# Editing a nanobody against an AMP-binding enzyme

How does a binder grip a surface where negative charge, greasy side chains and exposed backbone sit side by side? That is the problem posed by this site on an AMP-binding enzyme from Actinomycetes. A glutamate-rich helix runs into the tail of the chain, beside a short hydrophobic stretch of strand, and any polar group buried there needs a partner to replace the water it loses.

The target sequence, possibly a single domain of the enzyme: MYPAEVEKAILADPDILECAVIGVPDYRWGEVGRAVLVPRPGADVGPEKVLASLADRLARYKIPKSAVLAAEIPRNAAGKILKTRLREEYGMP

The starting nanobody, 115 residues long: QVQLQESGGGLVQPGGSLRLSCAASGSSISLYNMGWYRQPPGKQREWVATIHRLGALNYADSVKGRFAISRDNAKNTVYLQMNDLKPEDTAVYYCNAYRLGRSSWGQGTQVTVSS

Predicted complex (target, then binder):
Amino acid sequence: MYPAEVEKAILADPDILECAVIGVPDYRWGEVGRAVLVPRPGADVGPEKVLASLADRLARYKIPKSAVLAAEIPRNAAGKILKTRLREEYGMP
Amino acid sequence: QVQLQESGGGLVQPGGSLRLSCAASGSSISLYNMGWYRQPPGKQREWVATIHRLGALNYADSVKGRFAISRDNAKNTVYLQMNDLKPEDTAVYYCNAYRLGRSSWGQGTQVTVSS
Repeated sequence: MYPAEVEKAILADPDILECAVIGVPDYRWGEVGRAVLVPRPGADVGPEKVLASLADRLARYKIPKSAVLAAEIPRNAAGKILKTRLREEYGMP
Repeated sequence: QVQLQESGGGLVQPGGSLRLSCAASGSSISLYNMGWYRQPPGKQREWVATIHRLGALNYADSVKGRFAISRDNAKNTVYLQMNDLKPEDTAVYYCNAYRLGRSSWGQGTQVTVSS
């Protein structure tokens, strides 16, 4: 997985307020990436369209296998993304 | 621990509609991300739709615009309204409740779309 590179590429989209890439279990690959996307207010974000847009900027094997919309991304008091909490919330199969 | 029971499956002609229900017991669905999955004949289970515990909706592209997930917390029940059904929607449909990294599954309800 390549979370930082993928997150940077996703954030180039002006409709995305914030994002995080988490690893989720996959029976075929063991672990695959999932992009958790927070749209800007009023933006109409299609998760699959966001993933498709990465094909022009990232090698195919780096692109997350799924994406979901979220209202927020949890952070600690220092501003660090709480990826364990994010997996607990958005790690559904 | 939450227990889930799906219902509402059946045989329907292409273009038809069905509404699936997932009745939960043992815990409130308000604590969970609730979802629908399906397993087509001879294929692996695939994700269909999720309603986040705070209300956000996500759909697989193959069903977007045709299916709607919803919930009624007072009835402790999640629904999947399926419209404009196609033969490729034929599958066993499973309800899932996800919380704190753990899933609970129902037993499934068969949906068959055939002329």

Every structure and binding effect described here is computed, not measured. Numbering is sequential along each chain, without an antibody scheme. Each step edits the baseline, meaning the best design so far.

At the start, the binder's CDR2 loop meets target Val68, Leu69, Glu89 and Tyr90, while CDR3 and the framework cover the tail, Gly91 to Pro93.

## Step 1: Positions 52, 54 and 100

With p.His52Phe/p.Leu54Val/p.Leu100Asn, the modelled interface improves greatly. In CDR2, His52 hydrogen-bonded to target Glu89 and Tyr90; Phe52 instead nestles against Val68, Tyr90 and Met92, a patch that plausibly favors a nonpolar ring. Val54 reaches target Glu89 and Tyr90, where leucine had no lasting contact, while Asn100 in CDR3 stays free. Binder Asn33 adds a bond to the target's Gly91 backbone, though binder Arg53 loses its salt bridge to Glu89. All three edits enter the baseline and share the credit.

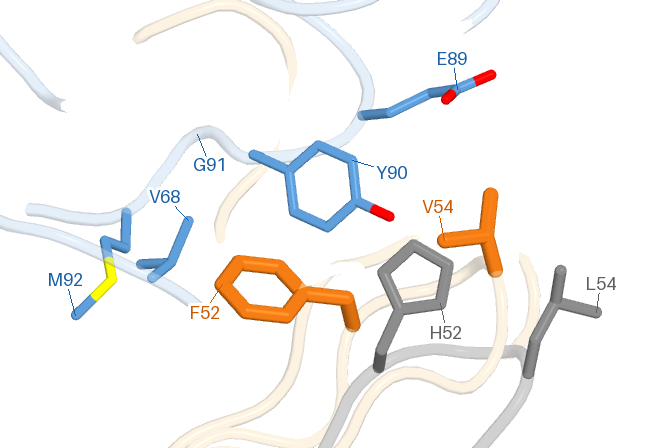
The p.His52Phe/p.Leu54Val edits by target Val68, Glu89, Tyr90 and Met92, with old side chains gray, new ones orange and target residues blue. Only one of the repeated predictions is pictured each time, with dashes for its possible hydrogen bonds; the text goes by what most predictions agree on, which may be fewer bonds.

## Step 2: Positions 33 and 96

The predicted effect of p.Asn33Asp/p.Asn96His is strongly negative, and no reliable binding arrangement emerges. Asn33 in CDR1 bonded to the backbone of target Glu89 and Gly91. Aspartate cannot donate such bonds and brings negative charge to an acidic helix. Histidine may also crowd target Pro93, which Asn96 touched.

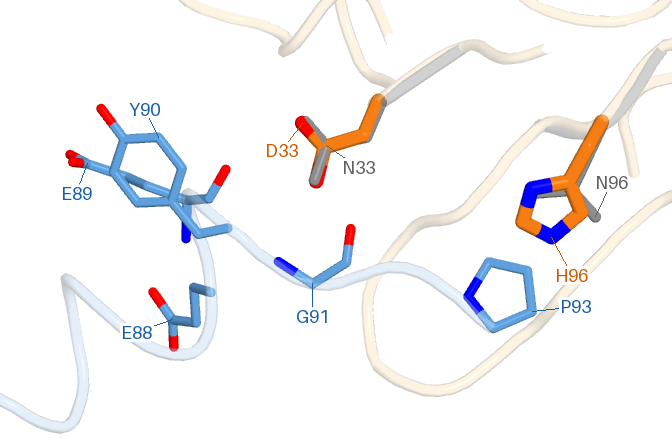
The p.Asn33Asp/p.Asn96His variant overlaid on the baseline pose, near target Glu89, Gly91 and Pro93.

## Step 3: Positions 54 and 98

Together, p.Val54Ala/p.Tyr98Ser are expected to hurt badly. Tyr98 in CDR3 lay across target Gly91, Met92 and Pro93, whereas serine reaches only Met92. Ala54 loses target Glu89 and merely grazes Tyr90. Both smaller side chains probably leave useful surface uncovered.

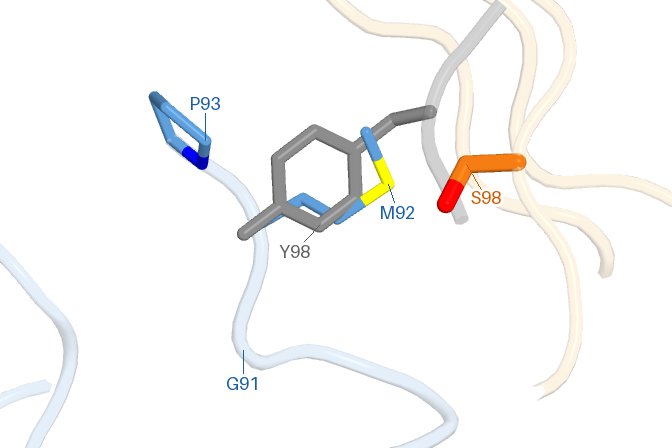
The p.Tyr98Ser edit beside target Gly91, Met92 and Pro93.

## Step 4: Positions 33, 52 and 58

Under p.Asn33Asp/p.Phe52Gly/p.Asn58Ser, the modelled interface deteriorates sharply, leaving the placement uncertain. Aspartate again removes a backbone partner, and glycine deletes the ring that met target Val68, Tyr90 and Met92. Serine may be too short to copy Asn58's bond to the target's Leu69 backbone.

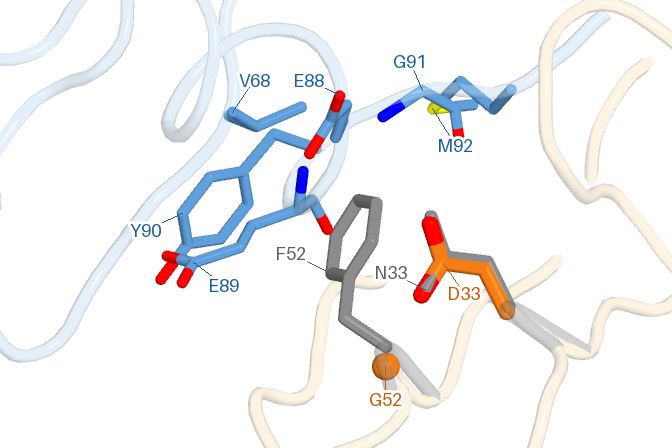
The p.Asn33Asp/p.Phe52Gly edits superimposed on the baseline pose, with target Val68, Glu89, Tyr90 and Met92.

## Step 5: Positions 33 and 53

For p.Asn33Gln/p.Arg53Thr, the predicted effect is heavily negative, with no dependable docking. Glutamine keeps the amide, but its extra length may overshoot the backbone of target Glu89 and Gly91. Arg53 in CDR2 only brushed target Glu89, though its positive charge could still matter.

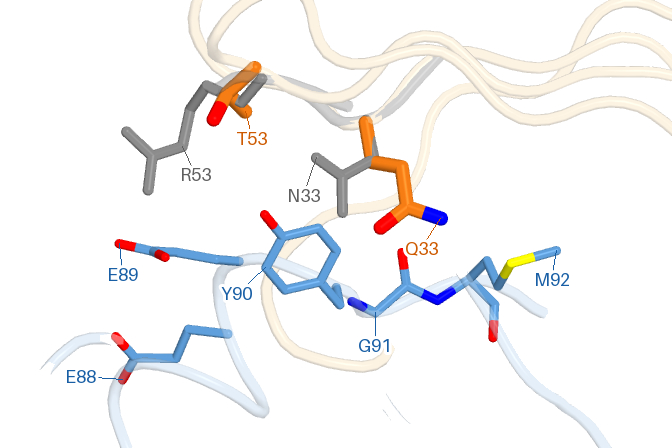
The p.Asn33Gln/p.Arg53Thr variant placed on the baseline pose, near target Glu89 and Gly91.

## Step 6: Positions 52 and 96

The pair p.Phe52Ile/p.Asn96Arg is expected to hurt severely, and the complex is no longer placed with confidence. Isoleucine is hydrophobic but lacks the flat face that phenylalanine offered target Val68, Tyr90 and Met92. Arginine, meanwhile, puts a long charged chain where Asn96 met the target's nonpolar Pro93.

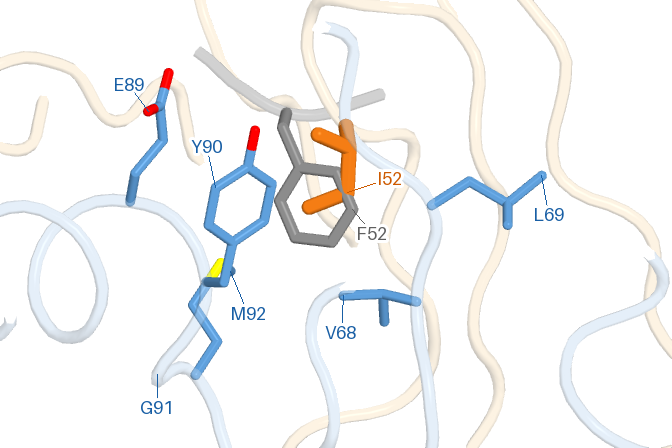
The p.Phe52Ile edit among target Val68, Tyr90 and Met92.

## Step 7: Positions 58, 98 and 103

After p.Asn58Thr/p.Tyr98Arg/p.Ser103Asp, the modelled interface deteriorates drastically and has no trustworthy geometry. Threonine removes the amide that lay along target Val68 and Leu69, and arginine replaces the ring covering the tail. Ser103 in CDR3 only skimmed target Pro93, but aspartate there adds negative charge near an acidic site.

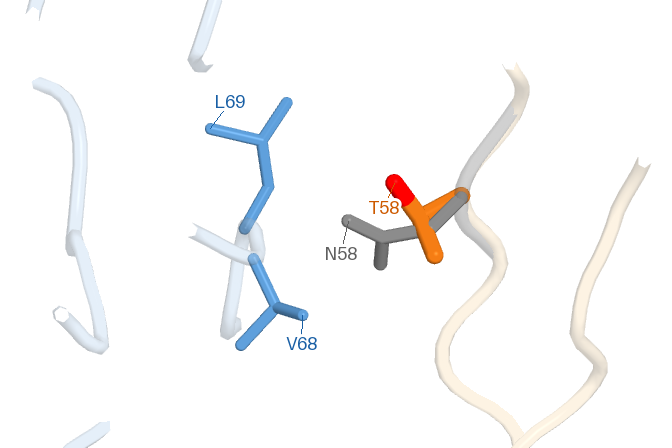
The p.Asn58Thr edit overlaid on the baseline pose, beside target Val68 and Leu69.

## Step 8: Positions 33 and 53

A large negative effect is predicted for p.Asn33Tyr/p.Arg53Gln, with the binder's position unresolved. Tyrosine is probably too bulky for the spot where Asn33 bonded to the target backbone. Glutamine also gives up the positive charge near target Glu89.

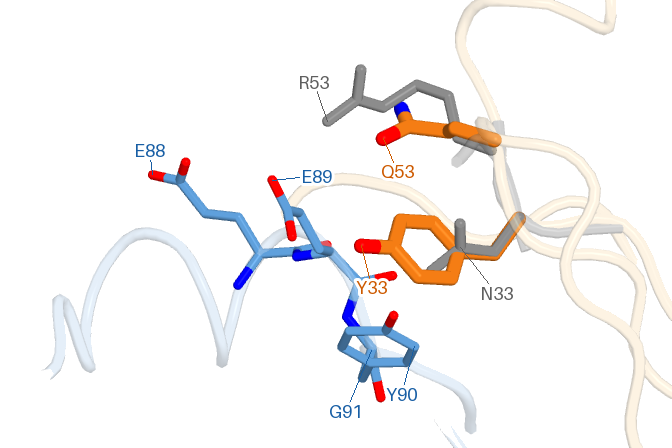
The p.Asn33Tyr/p.Arg53Gln variant set on the baseline pose, near target Glu89 and Gly91.

## Step 9: Positions 53 and 98

Combining p.Arg53Asn/p.Tyr98Arg is expected to hurt greatly, and yields no convincing complex. Net charge is unchanged, but an arginine now replaces the ring that covered target Gly91 to Pro93. Those uncharged side chains probably suit an aromatic partner better.

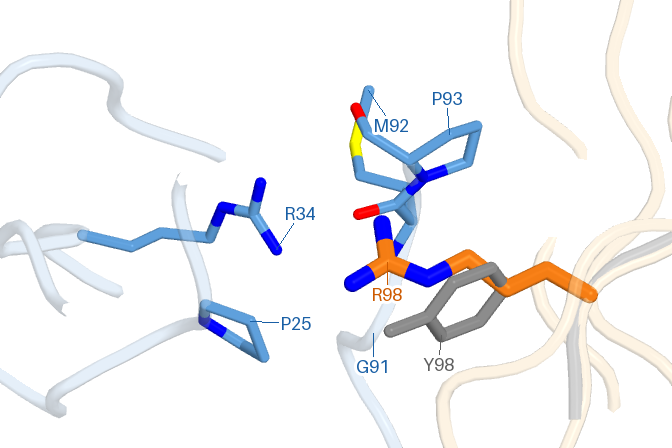
The p.Tyr98Arg edit superimposed on the baseline pose, with target Gly91, Met92 and Pro93.

## Step 10: Positions 50 and 53

The modelled interface deteriorates steeply with p.Thr50Pro/p.Arg53Tyr. Yet Pro50 rests against target Met92 and Tyr53 against Glu89, both closer contacts than before. Binder Trp47 loses Met92, but the contacts alone do not explain so large a drop. Proline may strain the strand leading into CDR2.

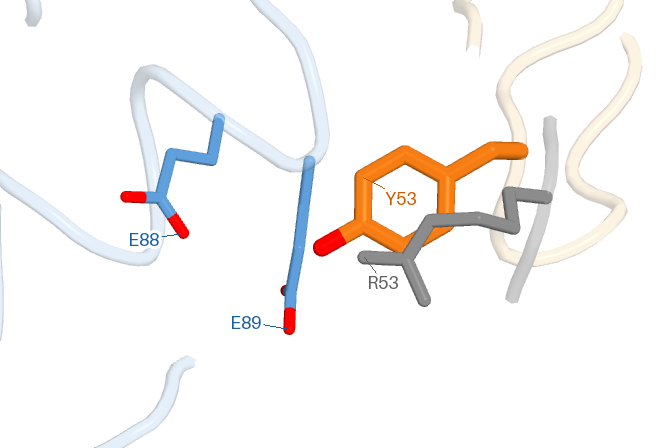
The p.Arg53Tyr edit next to target Glu88 and Glu89.

## Step 11: Positions 56 and 98

The predicted effect of p.Ala56Pro/p.Tyr98Trp is positive. Trp98 keeps tyrosine's coverage of target Gly91 to Pro93, extends to Glu88, and hydrogen-bonds to the backbone of Glu88 and Glu89. Its larger ring system seems well matched to this junction of helix and tail. In CDR2, Pro56 settles against target Leu69 and Ala70, where alanine made only glancing contact with the site. The pose shifts, drawing binder Phe52 away from target Val68. Both edits join the baseline.

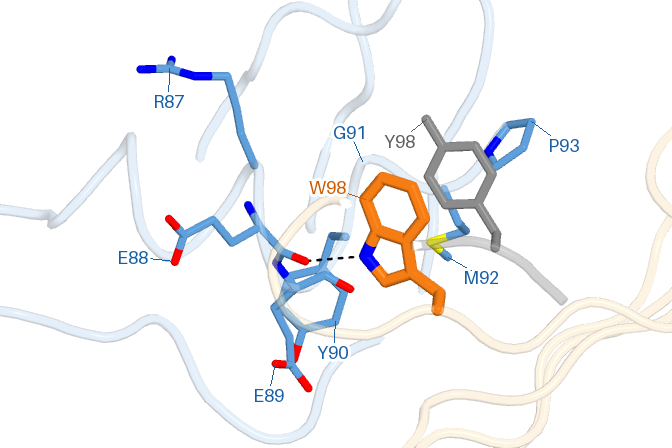
The p.Tyr98Trp edit along target Glu88 to Pro93.

## Step 12: Positions 54 and 103

The edits p.Val54Leu/p.Ser103Gly are expected to hurt. In the shifted pose, Val54 only grazes target Ala71, and leucine adds little. Gly103 loses a faint touch on target Pro93. Binder Trp98 also drops its bond to the target's Glu89 backbone, perhaps because glycine loosens CDR3.

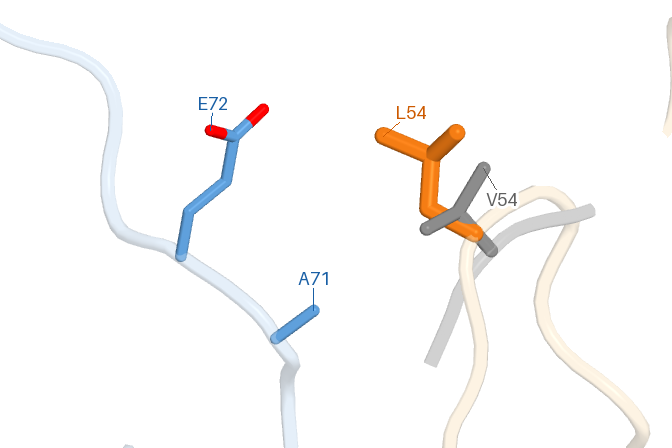
The p.Val54Leu edit near target Ala71 and Glu72.

## Step 13: Positions 53 and 101

With p.Arg53Leu/p.Gly101Phe, the predicted effect is strongly negative and the docking becomes unreliable. In this baseline, Arg53 forms a salt bridge with target Glu89, which leucine cannot. Gly101 in CDR3 bonds backbone to backbone with target Glu88, a close approach that phenylalanine may obstruct.

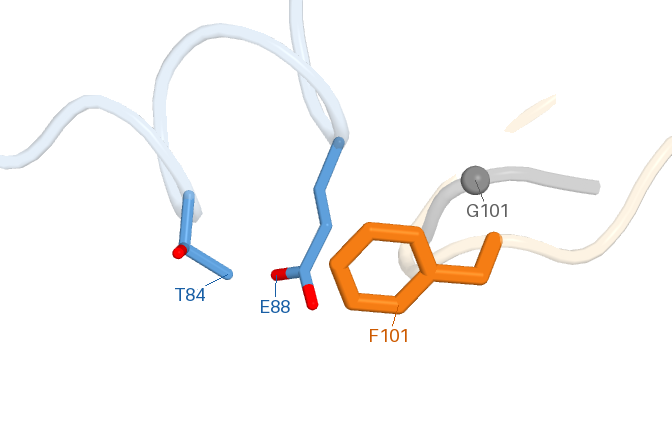
The p.Gly101Phe edit laid over the baseline pose, beside target Thr84 and Glu88.

## Step 14: Positions 98 and 100

Following p.Trp98Gln/p.Asn100Arg, the modelled interface deteriorates greatly. The binder adopts a different pose, with Gln98 away from the tail and only brushing target Val68, Leu69 and Tyr90. Arg100, whose predecessor skimmed target Glu88, makes backbone bonds to Glu89 and Met92, apparently a poor exchange for tryptophan's broad coverage.

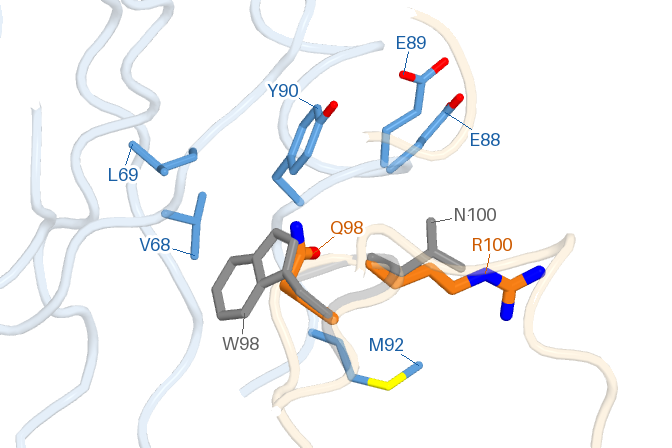
The p.Trp98Gln/p.Asn100Arg edits with the old binder overlaid on the new pose, near target Val68, Glu89, Tyr90 and Met92.

## Step 15: Positions 52 and 101

A negative effect is predicted for p.Phe52Met/p.Gly101Gln. Met52 preserves phenylalanine's contacts with target Tyr90 and Met92, though with a more flexible chain. Gln101 leans on target Glu88 but loses glycine's backbone bond, and binder Trp98 no longer rests on that glutamate. The cost may lie in either loop.

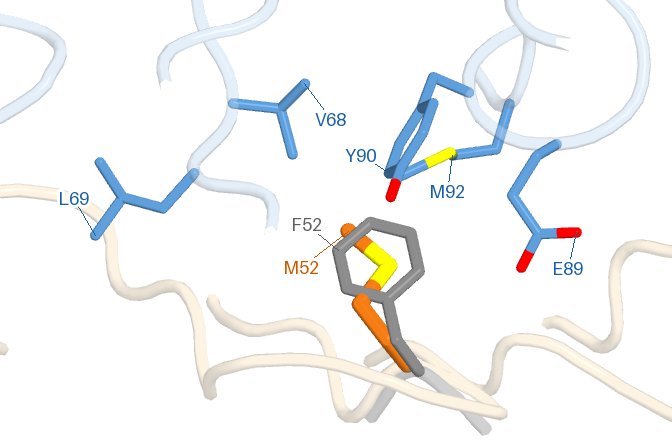
The p.Phe52Met edit by target Tyr90 and Met92.

## Step 16: Positions 33 and 58

The pair p.Asn33Gly/p.Asn58Ser is expected to hurt substantially, with no credible placement remaining. Asn33 bonded to target Glu89, including its backbone, and Asn58 to the backbone of target Leu69. Removing both amides probably frees the binder from helix and strand at once.

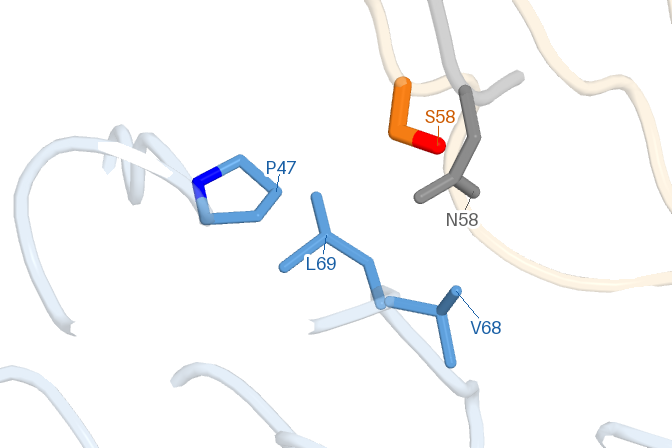
The p.Asn58Ser edit near target Val68 and Leu69.

## Step 17: Positions 52, 56 and 98

On making p.Phe52His/p.Pro56Ala/p.Trp98Tyr, the modelled interface deteriorates sharply. All three restore starting residues. His52 bonds to target Glu89 but leaves Met92, Ala56 loses the strand, and Tyr98 bonds to the backbone of target Arg87 instead of Glu88 and Glu89. This variant differs from the step 1 design only by His52, which hints that phenylalanine mattered there.

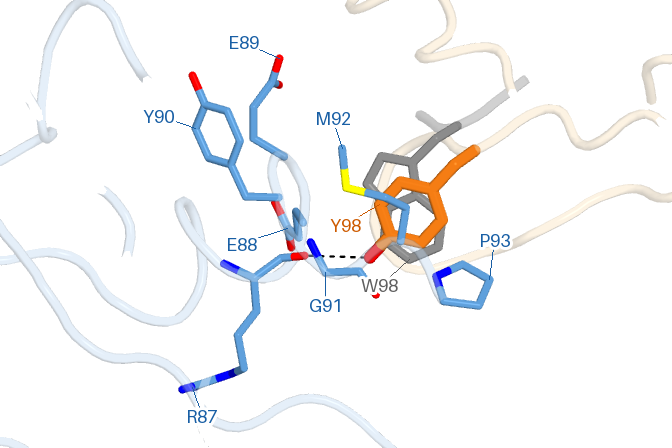
The p.Trp98Tyr edit along target Arg87 to Pro93.

## Step 18: Positions 55, 98 and 100

For p.Gly55Asp/p.Trp98Phe/p.Asn100Arg, the predicted effect is negative. In CDR2, Asp55 gains hydrogen bonds to target Tyr90 and the Ala71 backbone, where glycine hardly made contact. Phe98, however, has no donor to replace tryptophan's backbone bonds and loses target Glu88 and Pro93, which may outweigh that gain. Arg100, like asparagine, only skims target Glu88.

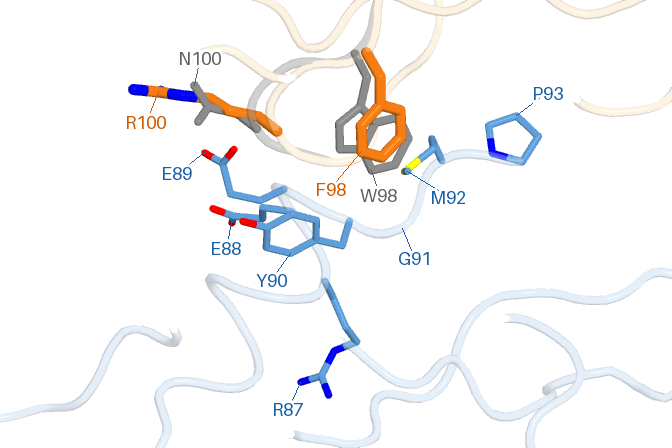
The p.Trp98Phe/p.Asn100Arg edits with target Glu88 to Pro93.

## Step 19: Positions 56 and 57

The edits p.Pro56Ala/p.Leu57Ile are expected to help. Their own contacts do not say why: Ala56 gives up proline's hold on target Leu69 and Ala70, and neither residue at 57 makes lasting contact. The benefit may come from a resettled CDR2. Binder Asn33 gains bonds to the backbone of target Glu88 and Gly91, and framework Trp47 returns to target Met92, though binder Tyr37 loses a bond to Pro93. Both edits are kept.

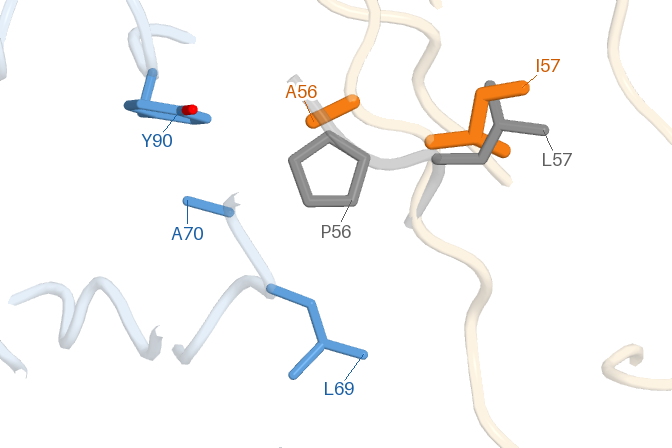
The p.Pro56Ala/p.Leu57Ile edits with the old binder overlaid on the new pose, near target Leu69, Ala70 and Tyr90.

## The resulting design

The best design overall comes from step 19: QVQLQESGGGLVQPGGSLRLSCAASGSSISLYNMGWYRQPPGKQREWVATIFRVGAINYADSVKGRFAISRDNAKNTVYLQMNDLKPEDTAVYYCNAWRNGRSSWGQGTQVTVSS

It carries p.His52Phe/p.Leu54Val/p.Leu57Ile/p.Tyr98Trp/p.Leu100Asn. Its interface is modelled with confidence, and its predicted binding is far better than the starting nanobody's.

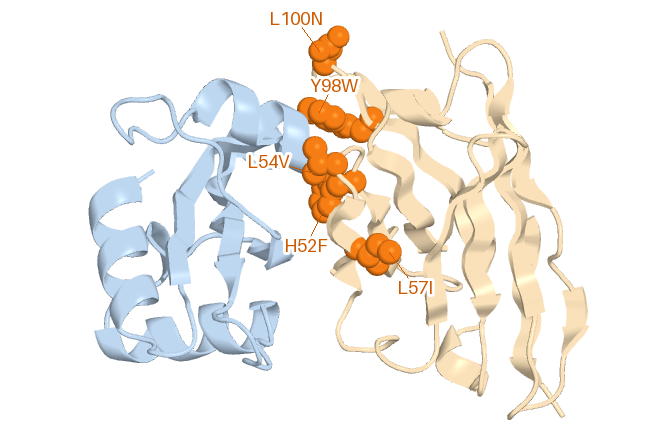
The whole final complex, with the target pale blue, the binder pale orange and side chains that differ from the start as orange spheres.

## What this target wants

The predictions favor nonpolar cover for the target's tail and the patch beside it. Binder Phe52 meets Val68, Tyr90 and Met92, with Val54 alongside, while Trp98 spans Glu88 and Gly91 to Pro93. Binder Trp47 and Thr50 flank target Met92, and Tyr37, Asn96 and Trp105 surround Pro93.

They also favor compact, neutral amides facing exposed backbone: binder Asn33 for target Glu88, Glu89 and Gly91, and Asn58 for Leu69. Binder Arg53 and Gly101, near the acidic helix, seem worth keeping too.

Because edits always came in groups, individual roles remain inferences. Still, the predictions argue against changing the length or charge of either backbone-binding asparagine, putting a small or charged residue at binder position 98, enlarging position 96, or giving up the hydrophobic ring at 52.